The binder covered a surface formed by two helices and a short strand near the start of a plasmid stabilization protein from Gammaproteobacteria. Leucines and isoleucines lay across this patch, with charged and polar side chains around them.

The target sequence: MQIEWLGKALNNLEEEISYIANDDPETARVVLQRIHDSLVLLRDNPALGQPGRIHGTRELIVPNTRYLIPYRVKPQIQQIQILRLFHTSRKLPKRW

The starting design, an 80-residue minibinder: MSKKAVKELAEEVEKKVKEALKNGNDTSLEEIIFLLFLLFLEIGGVKKFFKKFKKKRKKFKKDPSGYFEFISLAQEYLNQ

Here is the predicted structure of the unmutated complex.
């Protein structure tokens, strides 16, 4: 099954990695690696995340970070759609 | 900001782009995105390079050979 980063999720990734890298590029690398490692596991097990706050979505907690990845599984097209990347200290939106 | 790390990342990107071209599927595209962000971090200016990536992302999904442009950027950095 393929990982598809939706446009808003890619923007979230850039914003978070750039923000961290301004003060600590090494931490930015570590966080990026942890996000990637979580997505490798998700690709092999699409049910890895918990049922999401929004119907039809799931949420993956990235281990050893404060990041949450809302996603949606589209089995008919063999896709896992990454909807957002959120820092857990942020107020989450009512829709993705 | 290691030139060794930039060289190694550029080689990994090249390998994954060649794999995507050979296999004709999207399984390597998430890996390419990850490696490009690592490369952008090592060169510096993640926001600047992400802008270029995002403008061309749809085209490069259809033709992964376009990702070689970012390998060229790494070579320019290595030659400084």
């Amino acid at each position: 099954m393929q990982i598809e980063w939706l446009g808003k999720a890619l923007n979230n990734l850039e914003e978070e990695i750039s923000y961290i890298a301004n003060d600590d590029p090494e931490t930015a690398r570590v966080v990026l690696q942890r996000i990637h490692d979580s997505l490798v596991l998700l690709r092999d097990n699409p049910a890895l995340g918990q049922p999401g706050r929004i119907h039809g979505t799931r949420e993956l907690i990235v281990p050893n970070t404060r990041y949450l990845i809302p996603y949606r599984v589209k089995p008919q097209i063999q896709q896992i759609q990454i909807l957002r990347l959120f820092h857990t200290s942020r107020k989450l939106p009512k829709r993705w | 900001m290691s030139k060794k790390a930039v060289k190694e990342l550029a080689e990994e990107v090249e390998k994954k782009v060649k794999e995507a071209l050979k296999n004709g599927n999207d399984t390597s595209l998430e890996e390419i995105i990850f490696l490009l962000f690592l490369l952008f971090l090592e060169i510096g200016g993640v926001k600047k390079f992400f802008k270029k990536f995002k403008k061309k992302r749809k085209k490069f999904k259809k033709d992964p050979s376009g990702y070689f442009e970012f390998i060229s950027l790494a070579q320019e950095y290595l030659n400084q």

The binder's second helix laid F34, F37, L38 and L41 against a stretch of the target that included L13, I17 and L32. At either end, binder E30 and E31 hydrogen-bonded to target H36, and binder E42 formed a salt bridge with target R29. The third helix met target E4, W5, L10, N11 and E14.

All structures, and all verdicts on whether a change helped, hurt or left binding alone, came from computation rather than measurement. Each mutant was built on the best design so far and compared with it, and every change was in the binder.

The first mutant, E31V with E42L, ranked far worse. It gave no reliable binding pose. Both glutamates had made polar contacts, with target H36 and R29 respectively, that hydrocarbon side chains cannot reproduce, though either loss could have been responsible.

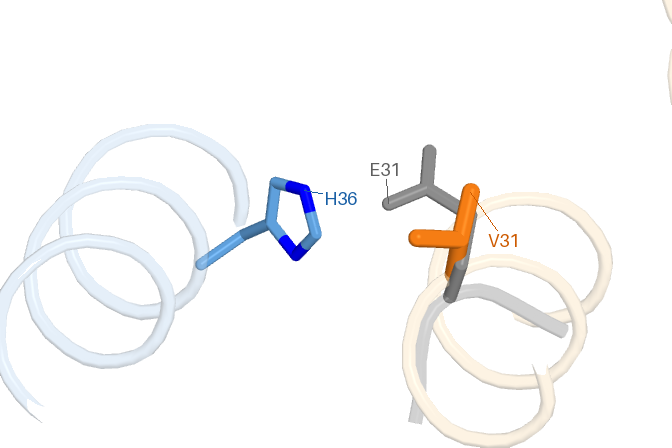
E31V beside target H36, with the old side chain in gray, the new one in orange and target residues in blue. Dashes in these pictures mark polar contacts in a single prediction; only those that persist from model to model count as bonds in the text.

With F37E and K54Q, predicted binding was much weaker. F37 had touched target L13, E14 and L32, whereas the glutamate reached only L32. Q54 preserved the hydrogen bond to target N11, so the likelier culprit was the negative charge placed among leucines and near E14.

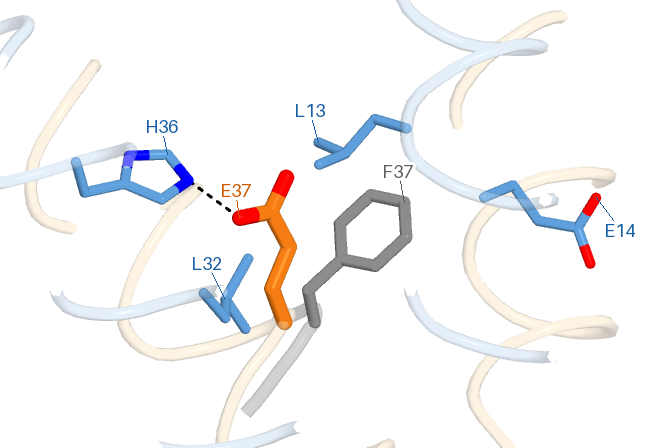
F37E with target L13, E14, L32 and H36.

D26L plus F34M ranked worse. Binder position 26, in a loop, almost let go of target Q2. M34 held on to target L32 and H36 but traded Q33 for W5, and binder E30 lost its hydrogen bond. A flexible methionine may have filled this site less well than a flat ring.

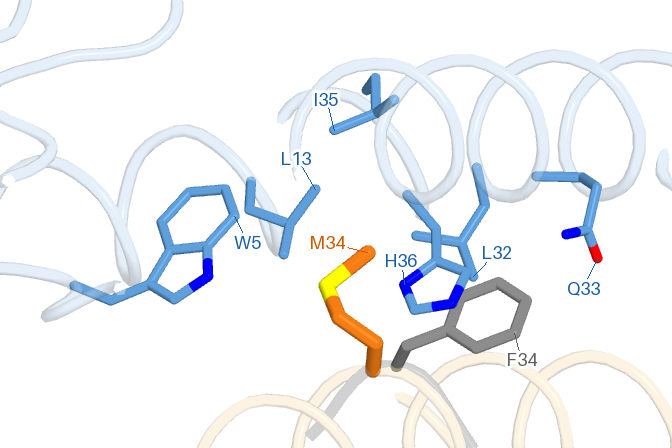
F34M among target W5, L32, Q33 and H36.

The pair D26Y and E30Q was computed to be unfavorable. Tyrosine only grazed target Q2, while glutamine stayed against I3 without the hydrogen bond to H36. Nothing new compensated for either loss.

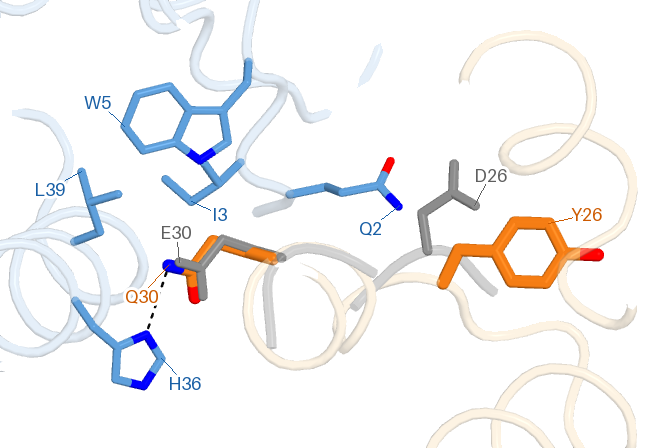
E30Q and D26Y near target Q2, I3 and H36.

E30R and L38I made the design far less likely to bind, by the model. No dependable pose emerged. Arginine reversed the charge beside target H36, and isoleucine put a branch close to the backbone where leucine had met target L32, but their effects could not be separated.

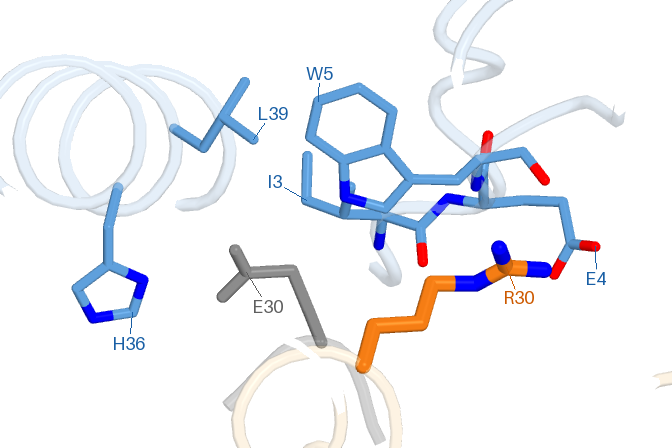
E30R near target I3, H36 and L39, with the mutant laid onto the earlier design's pose.

Combining E30I with F37Y was expected to reduce affinity sharply. I30 touched target L39 but gave up I3 and H36. Y37 kept L32 and shifted from L13 and E14 to I17, perhaps because its hydroxyl was awkward to accommodate among nonpolar residues.

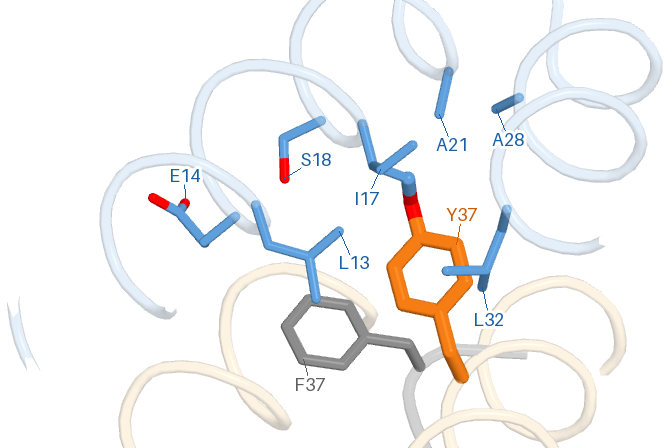
F37Y with target L13, E14, I17 and L32.

F34K together with E42K ranked far worse. The model could not settle on a pose. One lysine replaced the ring lying over target L32, Q33 and H36, and the other put a positive charge where R29 had found a negative partner. Both were plausible liabilities.

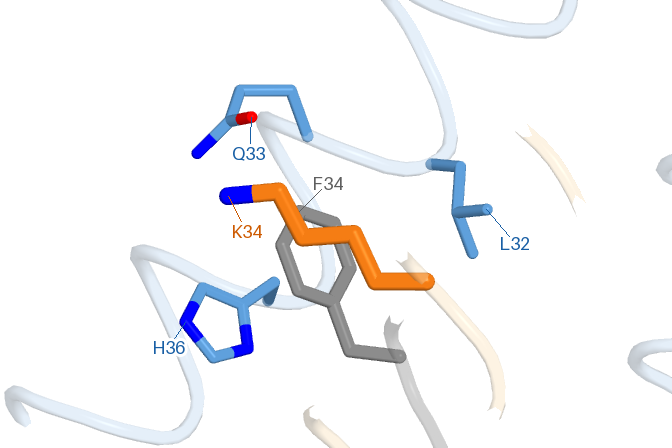
F34K beside target L32, Q33 and H36.

Predicted binding was weaker for L41V with V46N. The shorter V41 kept target A28 but exchanged I17 and R29 for A21 and P25, suggesting that leucine's reach mattered. N46 made no lasting contact where valine had brushed the target, and binder F50 lost target L10 and N11.

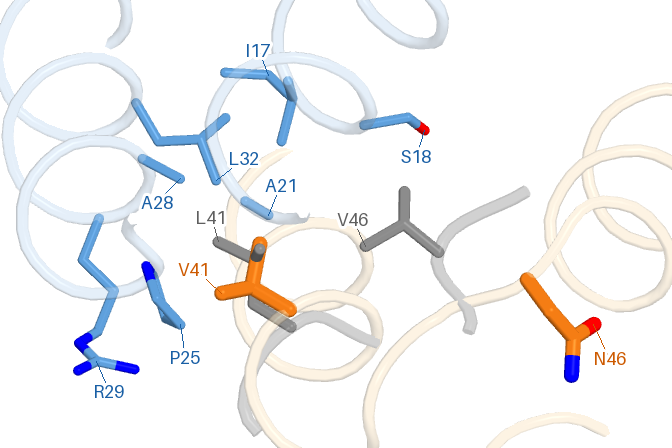
L41V and V46N near target I17, A21, P25, A28 and R29.

E30Y and I33W were computed to be unfavorable. Y30 hydrogen-bonded to target H36 and touched W5 and L13. W33 met L13, E14, I17 and L32, much of the surface that binder F37 had covered, whereas isoleucine had only skimmed W5 and L10. The binder sat differently, so these contacts came with a rearranged interface.

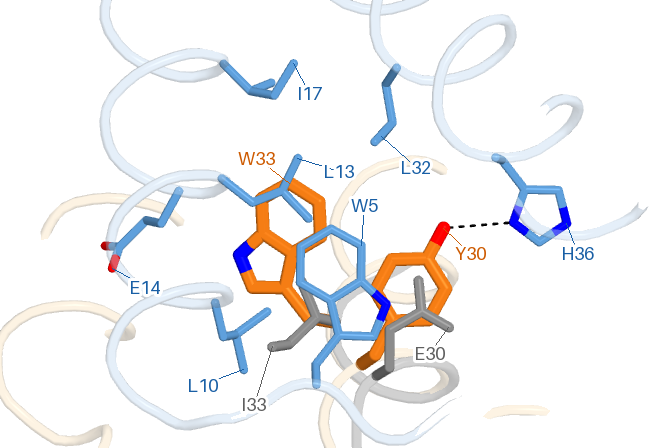
E30Y and I33W among target W5, L13, I17, L32 and H36, with the old binder laid onto the new pose.

The mutant carrying I33Q and F34A ranked far worse. Position 33 remained marginal, but alanine retained only target H36, abandoning L32 and Q33. Binder F37, L41 and F50 also lost contacts, as though removing the ring had loosened the surrounding packing.

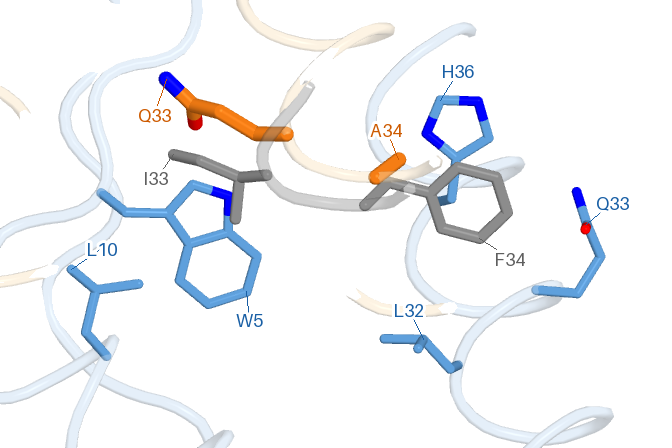
F34A and I33Q with target W5, L10, L32, Q33 and H36.

E30F with S72K was expected to enhance affinity. Phenylalanine gave up the hydrogen bond but spread across target I3, H36, L39 and V40, a largely nonpolar patch suited to a ring. Binder E31 also gained a salt bridge with target R43. Position 72, in the fourth helix, made no steady contact before or after, so F30 was the likelier contributor. This became the best design so far, and both changes were carried forward.

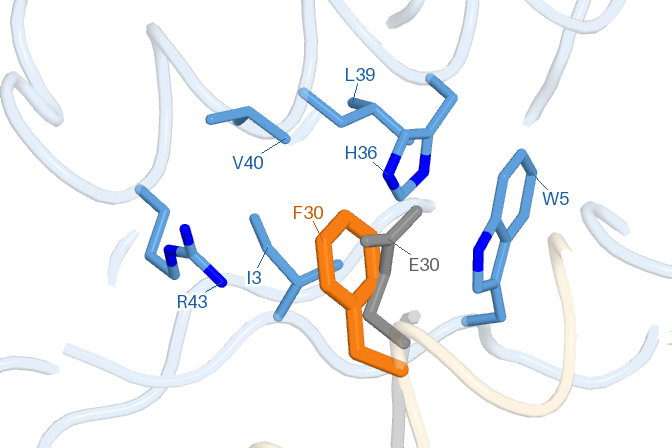
E30F among target I3, H36, L39, V40 and R43.

On that background, L38Q plus K47F ranked worse. Leucine had been touching target R29 and L32, and the polar glutamine kept only L32. F47 settled against target E14, which lysine had only brushed, but the salt bridge from binder E31 to R43 disappeared.

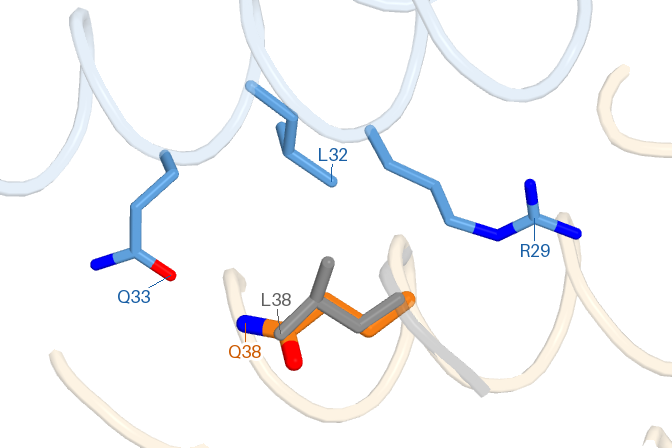
L38Q with target R29, L32 and Q33.

K47P and R57M left the design less likely to bind, by the model. Position 47 stayed at the fringe, though proline can strain a helix. M57 still touched target L10 but could not reproduce arginine's hydrogen bond to the backbone of W5.

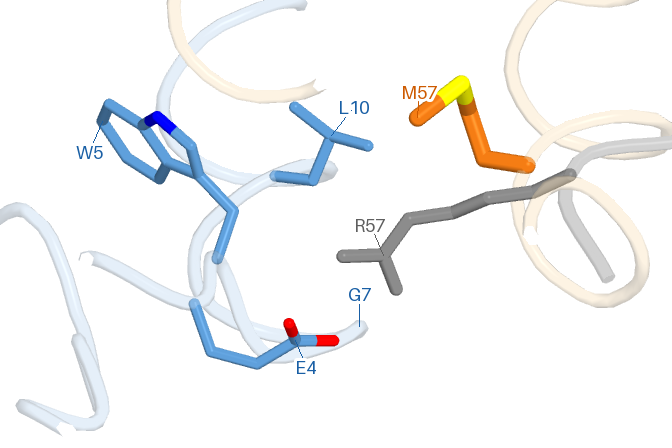
R57M near target E4, W5, G7 and L10.

For F30H with F37Y, predicted binding was much weaker. Histidine hydrogen-bonded to target H36 but lost V40, while binder E31 lost its own bond to H36. Y37 kept phenylalanine's partners, added I17 and hydrogen-bonded to the backbone of L13 and E14. Those gains did not explain the outcome, although both mutants containing Y37 fared badly.

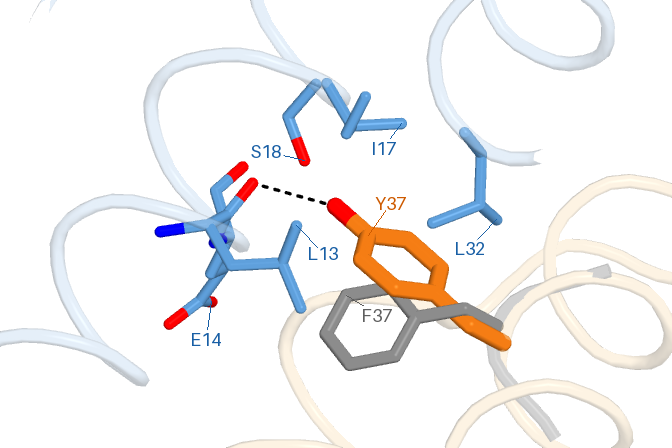
F37Y beside target L13, E14, I17, S18 and L32.

F34W and L41F were computed to be strongly unfavorable. Both side chains grew yet lost partners: W34 no longer met target Q33, and F41 kept R29 but left I17 and A28 for P25. The extra bulk may have prevented a close fit.

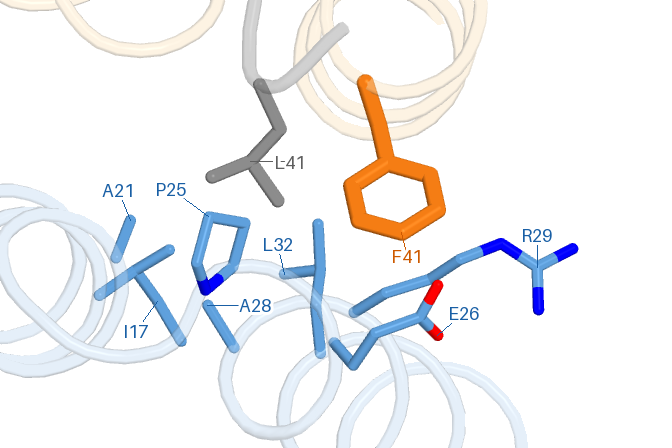
L41F with target I17, P25, A28 and R29.

I33T with F34Y ranked better. T33 stayed marginal and Y34 covered the same target L32, Q33 and H36, so the local contacts offered no clear explanation. Elsewhere, binder F37 gained target L10, V46 gained E14, and K47 made a backbone hydrogen bond with S18, while K61 lost its salt bridge to E4. Both changes were kept.

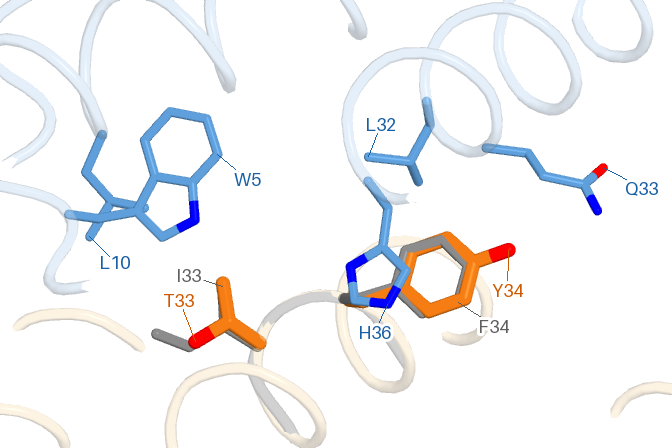
F34Y and I33T near target W5, L10, L32, Q33 and H36.

That mutant was the best overall. Carrying E30F, I33T, F34Y and S72K, it ranked far better than the start and had a confidently predicted interface.

Its sequence: MSKKAVKELAEEVEKKVKEALKNGNDTSLFEITYLLFLLFLEIGGVKKFFKKFKKKRKKFKKDPSGYFEFIKLAQEYLNQ

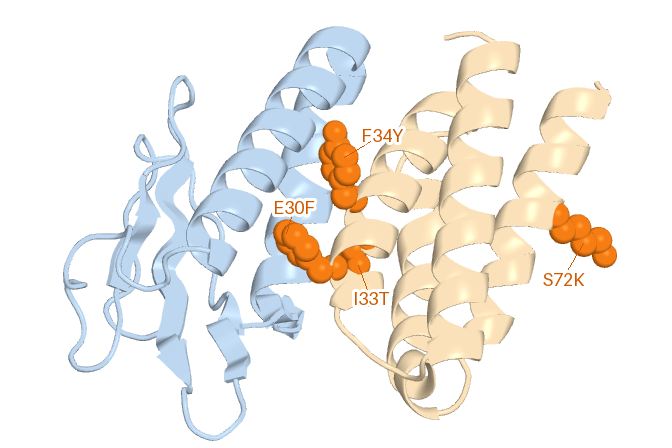
The final complex, with the target in pale blue, the binder in pale orange and side chains that differ from the start as orange spheres.

Because changes came in pairs, the preferences at individual positions remained inferences. The predictions favored a second helix with well-fitted, mostly nonpolar side chains: phenylalanine at binder position 30 over target I3, H36, L39 and V40, tyrosine or phenylalanine at 34 over L32, Q33 and H36, and phenylalanine at 37 against L10, L13, E14 and L32. Leucines at 38 and 41 completed the row, covering target L32, R29, A28 and I17.

Around that row, the favored designs kept binder E31 facing target H36 and R43, and E42 facing R29. From the third helix, F50 covered target L10, N11 and E14, while K54 and R57 supplied hydrogen bonds to N11 and the backbone of W5.

The predictions argued against charged residues at 34 or 37, tyrosine at 37, a much smaller or larger side chain at 34, a departure from leucine at 38 or 41, and the loss of E31 or E42. Tryptophan at 33 came with a different pose and a worse rank, a reminder that extra contacts alone were no guarantee of stronger predicted binding.